User: The target is a polymerase nucleotidyl transferase domain-containing protein from unclassified Planctomycetota, and the binder is a nanobody.

Target sequence: MRELHAWAAELRKRRPEVQKVGLFGSYATDTYGPRSDADLLIILRASDKPFRDRIPEFLPAGLSVPCDVFPYTTDEIESLQRDGSPWIKHILKEVLWL

Starting nanobody: QVQLQESGGGLVQAGGSLRLSCAASGTISSIPAMGWYRQAPGKQREWVAGILRGGYTFYADFVKGRFTISRDNAKNTVFLQMNSLKPEDTAVYYCNRAPPGTVDEDDPWGKGTQVTVSS

Co-folded model of the target and the binder:
């Protein structure tokens, strides 16, 4: 976990559009096993790219665990919450902010 | 590019079970999350369940433990086991990439598989 905290702090310094970084899924619920990925929610103030094209920009390199990233803008999060999305509702309930 | 084909639907009586399959033409192990969606006539498509690459699962509240999503990376397939089916589960079921709020025009929907639950 210290590794992920350090990475998140460095990312916020390097990328000013990054507002928050959170951990969800098995690592956030302490249900992970040896093959588990760390699932990272990244909140961006804005982005010019579609969601899929953001992913390579934010994938961690050199960490001891494999990671997946989910880089949403604040507007996208707000829209999903407004629409009652069970996906985002579940993630936000369990997220651990780094 | 991944092509997705849904199968396993059919007509079933209330209380029954079906297992839906989503076969992919590309490798799904590189996709961070996959999901099942459904669309009843005259309604908007709604998210049903999702599964992360590492196996963590999420479900819509209406599922209430009746459905189980799983994936088999060796078979390049995502499944939805549907138990205790109700008439309100009647819909065309689709699989696609998750997360749901970013399934965009670049990932076209398949034809889906019809699930019909009779009382």
């Amino acid at each position: 976990m210290r590794e992920l905290h350090a990475w998140a702090a460095e990312l916020r310094k390097r990328r000013p559009e990054v507002q928050k970084v959170g951990l969800f899924g098995s690592y956030a619920t302490d249900t992970y096993g040896p093959r588990s990925d760390a699932d990272l929610l990244i909140i961006l103030r804005a982005s010019d790219k579609p969601f899929r094209d953001r992913i390579p920009e934010f994938l961690p390199a050199g960490l001891s665990v494999p990671c997946d990233v989910f880089p949403y803008t604040t507007d996208e999060i707000e829209s999903l919450q407004r629409d009652g999305s069970p996906w985002i509702k579940h993630i936000l309930k369990e997220v651990l902010w780094l | 590019q991944v092509q997705l084909q849904e199968s396993g639907g059919g007509l079933v009586q209330a209380g029954g079970s079906l297992r839906l399959s989503c076969a992919a033409s590309g490798t799904i192990s590189s996709i961070p999350a996959m999901g099942w969606y459904r669309q009843a006539p005259g309604k908007q498509r709604e998210w049903v369940a999702g599964i992360l690459r590492g196996g963590y699962t999420f479900y819509a509240d209406f599922v209430k433990g009746r459905f189980t999503i799983s994936r088999d990376n060796a078979k390049n397939t995502v499944f939805l086991q549907m138990n205790s089916l109700k008439p309100e589960d009647t819909a065309v079921y689709y699989c696609n990439r998750a997360p749901p709020g970013t399934v965009d025009e670049d990932d076209p929907w398949g034809k889906g598989t019809q699930v019909t639950v009779s009382s």

How does this design sit on the target?

Advisor: All structures and binding effects here are computed, not measured. Numbering is sequential along each chain, with no antibody scheme.

The nanobody surrounds target W87 with framework W47, CDR2 residues L52 and F58, and CDR3 residues P99 and P100. Its P32 and A33, in CDR1, rest on target F70, while its Y56 hydrogen-bonds to target E94. Salt bridges join binder R53 to target D37 and D68, binder D61 to target K89, and binder D107 to target R52.

User: Binder F58 touches target F24, W87, H90 and I91. Where does the F58V mutant stand relative to the starting design?

Advisor: Level with it in predicted binding, so the parent sequence stays unchanged. Valine keeps only target W87 and H90, and binder Y56 loses target S26. The aromatic ring appears dispensable.

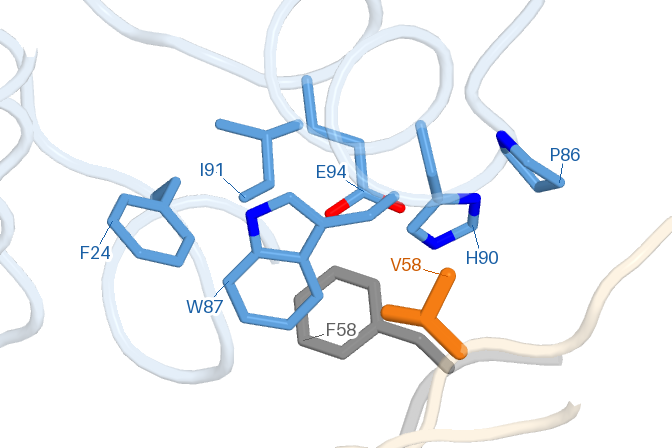
F58V near target W87, H90 and I91, with the old side chain gray, the new one orange and target residues blue. The close-ups each come from a single predicted structure, whose polar contacts are dashed; the description keeps to bonds found in a majority of the models.

User: Binder A33 lies against target F70. Is A33T an improvement?

Advisor: Yes, a predicted improvement, and it enters the parent sequence. Threonine still touches F70. Binder I31 gains target R52 and the P100 backbone hydrogen-bonds to target Y72, while binder L52 and P99 lose target F24 and Y72, respectively. The slightly larger side chain may help by resettling the loops.

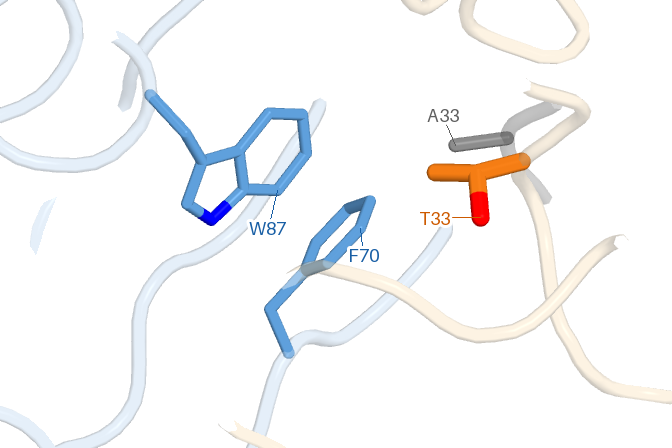
A33T beside target F70 and W87.

User: Binder F58 still meets target F24, W87, H90 and I91. Does F58I tend to improve or spoil binding?

Advisor: It tends to improve computed binding and is carried forward. Isoleucine touches target W87 and H90, while binder I31 loses target R52 and binder L52 loses target F70. Valine had the same partners, so the contacts don't explain the gain, though isoleucine's extra carbon may fill the space better.

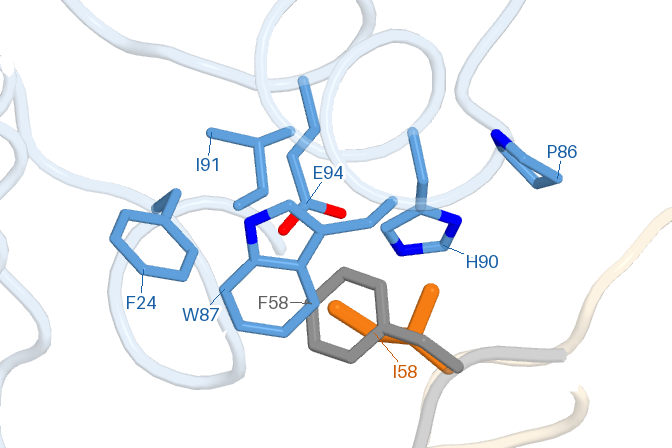
F58I near target F24, W87, H90 and I91.

User: Binder L52 rests on target D39 and W87. Would the L52V mutant lose grip?

Advisor: Yes, its grip is predicted to loosen, so leucine stays. Valine only grazes target D39, F70 and W87, although binder I58 gains target I91. In this parent sequence, the shorter side chain probably lacks reach.

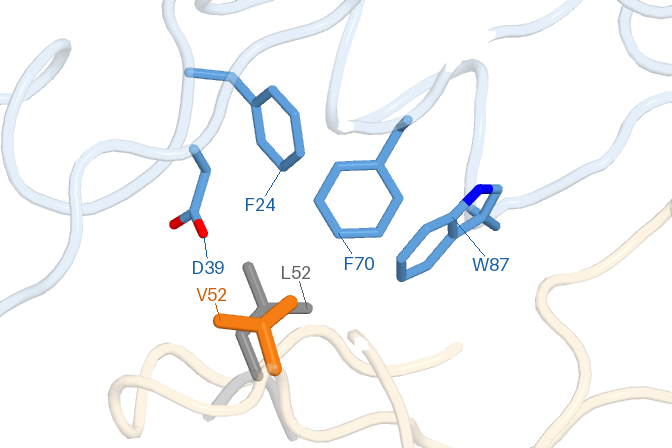
L52V among target F24, D39, F70 and W87.

User: Binder P32 touches target D68 and F70, L52 touches target D39 and W87, and T102 touches target F51 and Y72. Binder Y56 lies on target G25 and S26 and hydrogen-bonds to H90 and E94. How does a mutant with P32S, L52T, Y56R and T102G fare?

Advisor: It fares far worse in the predictions and is dropped. Binder T52 hydrogen-bonds to target D68 and touches F70, while binder R56 touches target G25 and forms a salt bridge with E94. Binder S32 and G102 have no stable partners, and A60 loses target P86. The new polar links may not repay the lost packing, but no single mutation can be blamed.

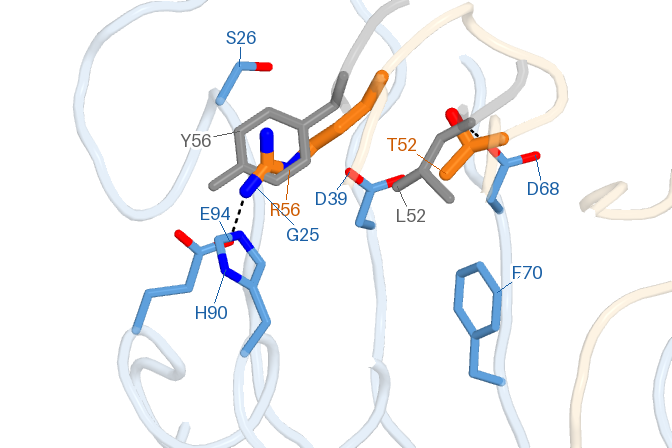
Y56R and L52T with target G25, D68, F70 and E94.

User: Binder G54 brushes target R35, S36 and D37, Y56 bonds to target H90 and E94, I58 touches target W87 and H90, and R97 sits near the like-charged target R52. Where does the combination G54L, Y56T, I58H and R97L stand?

Advisor: Far behind the parent sequence in predicted binding, so none is kept. The mutant has no reliable modelled placement, leaving no contacts to interpret. Any relief of charge repulsion may be outweighed by the CDR2 changes.

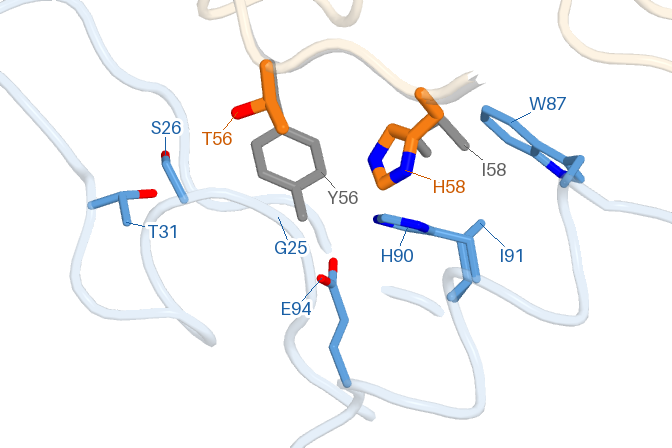
Y56T and I58H, laid onto the earlier design's pose, near target W87, H90 and E94.

User: Binder S30, in CDR1, has no lasting contact with the target. Is S30G an improvement?

Advisor: Yes, a computed improvement, and it joins the parent sequence. Glycine has no stable partner either, so contacts don't explain it. Its backbone freedom might suit the loop.

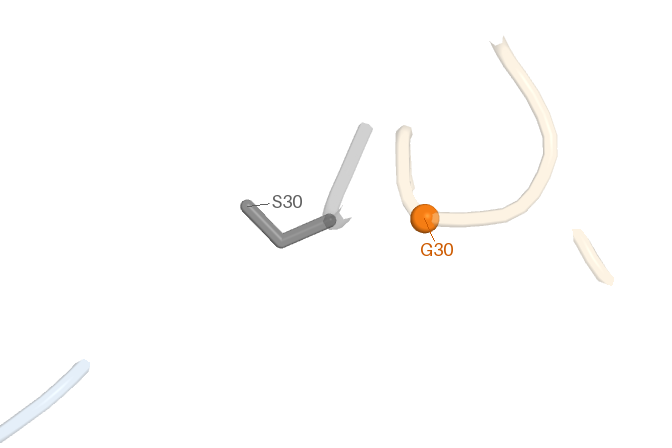
S30G, with no target residue close enough to draw.

User: Binder T33 touches target F70, Y56 bonds to target H90 and E94, I58 meets target W87 and H90, and P99 meets target F51 and F70. Do T33A, Y56R, I58F and P99F together improve or spoil binding?

Advisor: They are predicted to spoil it badly and are discarded. Binder A33, F58 and F99 all touch target W87, both new rings reach I91, and binder R56 pairs with target E94. However, the tyrosine's hydrogen bonds are gone, binder P100 loses its bond to target Y72, and binder L52 leaves target D39. Added aromatic bulk apparently cannot compensate.

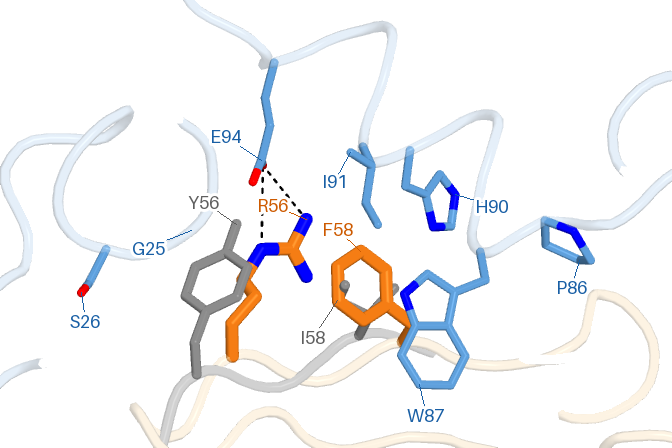
Y56R and I58F near target W87, H90, I91 and E94.

User: Binder L52 touches target D39 and W87, T102 touches target F51, and A98, in CDR3, has no stable partner. Would a mutant with L52V, A98G and T102G lose grip?

Advisor: Yes, its modelled grip loosens, and the parent sequence stands. Binder V52 rests on target F70, G102 only skims target F51, and Y56 loses target S26. Binder G98 stays unengaged. Reduced packing may outweigh what is gained, a salt bridge from binder D104 to target R52 and a contact from binder I58 to target I91.

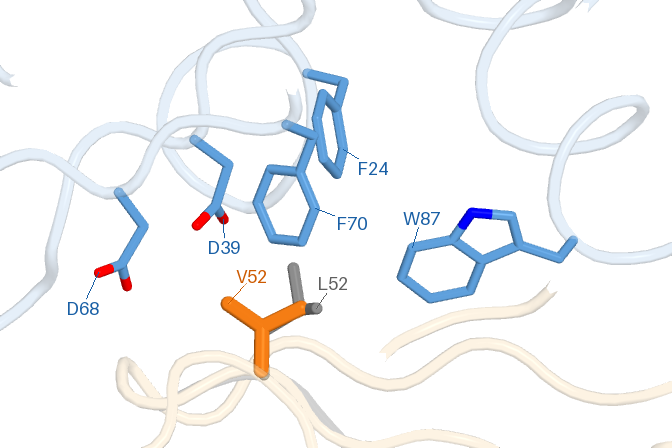
L52V beside target D39, F70 and W87.

User: Binder P32 touches target D68, while S29 and A98 lack steady partners. How do S29I, P32S and A98G fare together?

Advisor: They fare better in the predictions, and all three are kept. None of the new residues holds the target, but binder T33 shifts from target F70 to W87, and binder L52 gains F70. Binder R53 trades its salt bridge with target D68 for a hydrogen bond to the target C67 backbone. The benefit looks indirect and cannot be assigned to one mutation.

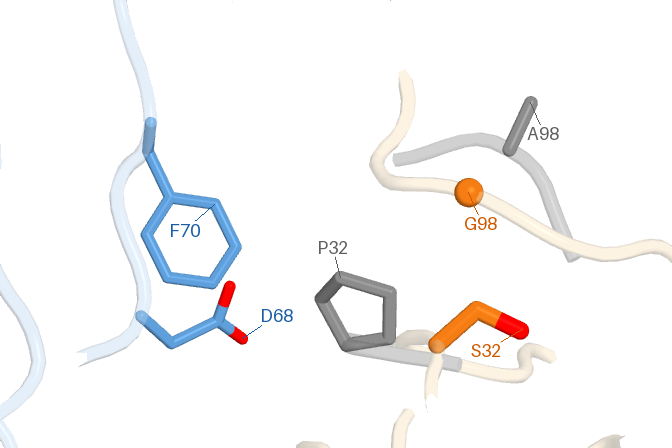
P32S and A98G with target D68 and F70.

User: Binder Y56 still lies on target G25 and S26 and bonds to H90 and E94. Where does Y56S stand against the parent sequence?

Advisor: Far behind in predicted binding, so tyrosine stays. Serine makes only glancing contact with target S26 and D39. It has a hydroxyl too, but the ring is probably needed both to cover the surface and to carry that hydroxyl to its partners.

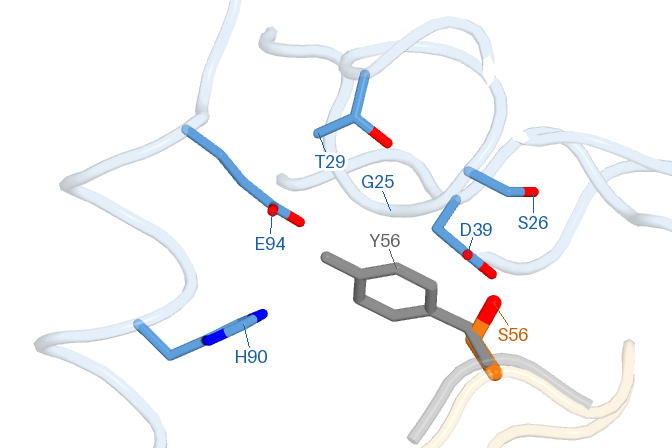
Y56S near target G25, S26, H90 and E94.

User: Binder T33 now leans on target W87. Is T33I an improvement?

Advisor: No, it is a predicted step backward, and threonine remains. Isoleucine keeps W87, and binder S32 gains target F70 and a hydrogen bond to D68. However, binder L52 loses target F24 and binder P99 loses target W87, suggesting that the extra bulk displaces its neighbours.

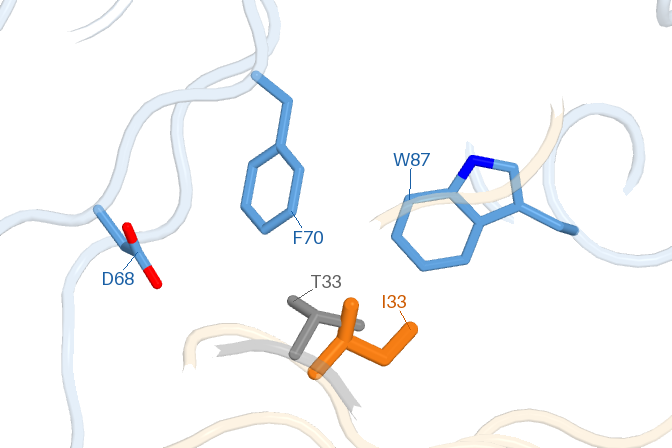
T33I beside target D68, F70 and W87.

User: Binder T33, L52 and P100 all touch target W87. L52 also meets target F24, D39 and F70, P100 bonds to target Y72, and Y56 bonds to target H90 and E94. Do T33V, L52I, Y56R and P100I improve or spoil binding?

Advisor: Together they are expected to spoil it severely, and none is retained. No dependable binding arrangement emerges, so the cause is unclear. Losing Y56 is a plausible contributor, given the serine result.

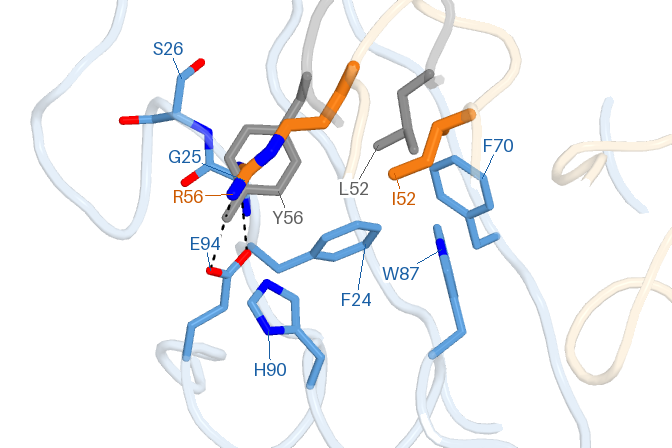
Y56R and L52I with target F70, W87, H90 and E94.

User: Binder P99 nestles against target F51, F70 and W87. Would the P99F mutant lose grip?

Advisor: Yes, its computed grip loosens greatly, so proline stays. Phenylalanine keeps target F70 and W87 but loses F51, and binder T33 comes off W87. Proline's compact ring and constrained backbone probably fit this aromatic patch better.

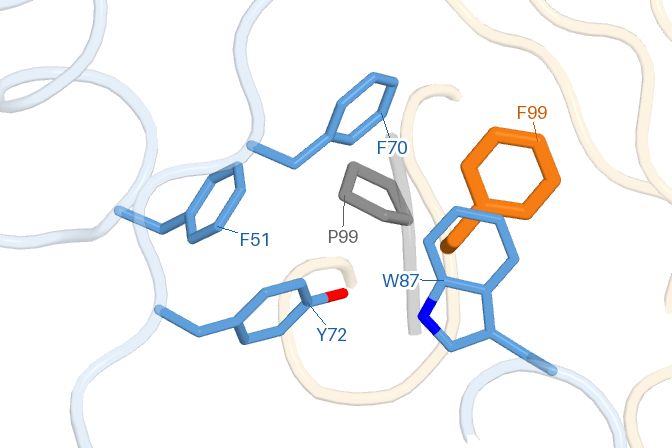
P99F among target F51, F70, Y72 and W87.

User: Binder I58 touches target W87 and H90, and P100 touches target W87 and bonds to Y72. Binder G101 skims target Y72, E76 and L80, while V103 has no regular partner. How do I58L, P100N, G101I and V103W fare?

Advisor: They fare far worse in the predictions and are left out. The mutant cannot be placed on the target with confidence. Replacing adjacent proline and glycine residues may reshape CDR3, but there are no contacts to confirm that.

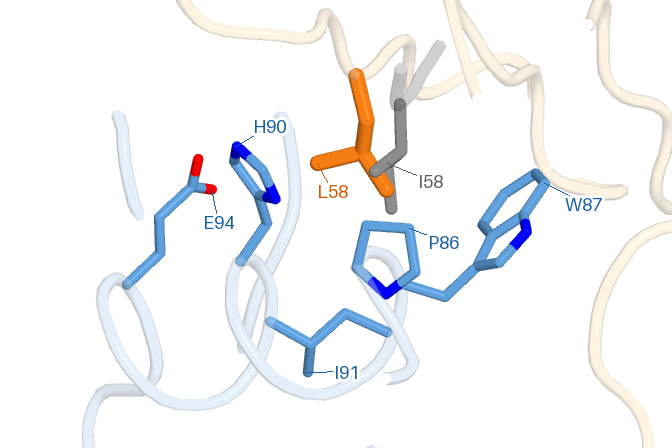
I58L near target W87, H90 and I91.

User: Binder L52 meets target F24, D39, F70 and W87, while binder I31, T57 and D106, one in each CDR, make no consistent contact. Where does a mutant with I31Y, L52V, T57A and D106G stand?

Advisor: Ahead in predicted binding, and it becomes the parent sequence. Binder V52 keeps target F70 and W87, binder Y31 and A57 have no stable partners, and binder G106 brushes target R52. These contacts don't explain the gain. L52V alone was unfavorable earlier, so the changed surroundings may accommodate valine, or the accompanying mutations may offset its cost.

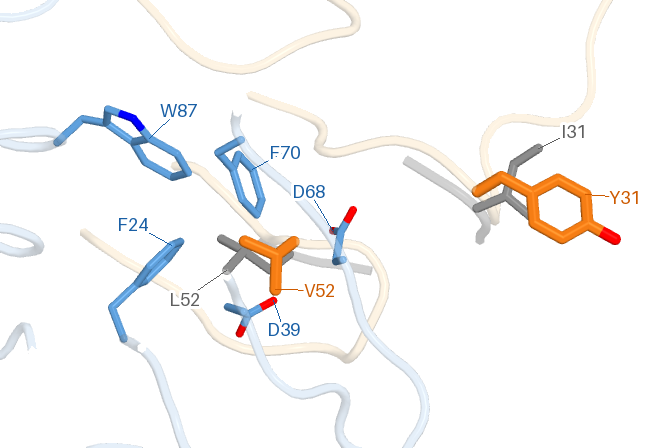
L52V and I31Y with target F24, D39, F70 and W87.

User: Which design is best overall?

Advisor: That latest mutant, which is predicted to bind far better than the start and has a confidently modelled interface. It carries S29I, S30G, I31Y, P32S, A33T, L52V, T57A, F58I, A98G and D106G.

Final nanobody: QVQLQESGGGLVQAGGSLRLSCAASGTIIGYSTMGWYRQAPGKQREWVAGIVRGGYAIYADFVKGRFTISRDNAKNTVFLQMNSLKPEDTAVYYCNRGPPGTVDEGDPWGKGTQVTVSS

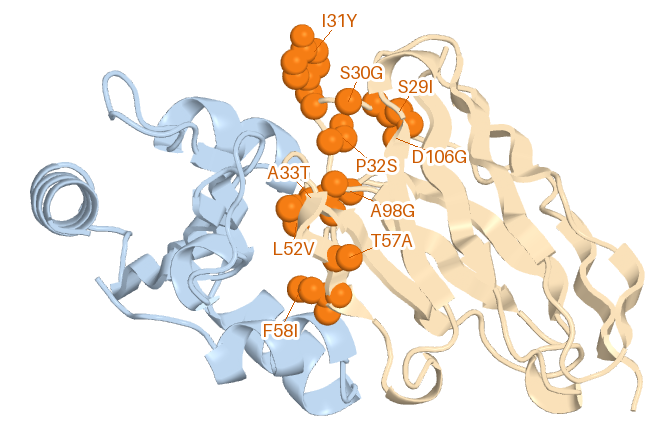
The whole final complex, with the target pale blue, the binder pale orange and side chains that differ from the start as orange spheres.

User: What does this target want from a binder?

Advisor: The predictions favor close hydrophobic packing around target W87 and F70. On the binder, that means isoleucine at 58, proline at 99, and leucine or valine at 52 depending on context. Binder W47 and P100 also touch W87, and the P100 backbone bonds to target Y72. Tyrosine is favored at binder 56, where it spans target G25, S26, H90 and E94, as are threonine at binder 33 and glycine at 30.

Salt bridges from binder R53 to target D37 and binder D61 to target K89 persist, as does binder T102 against target F51, though none is tested alone.

The predictions argue against replacing binder Y56, putting phenylalanine at 99 or enlarging 33 to isoleucine. Mutants that replace P100 or T102 also fall behind, but always alongside other changes, so that warning is less certain.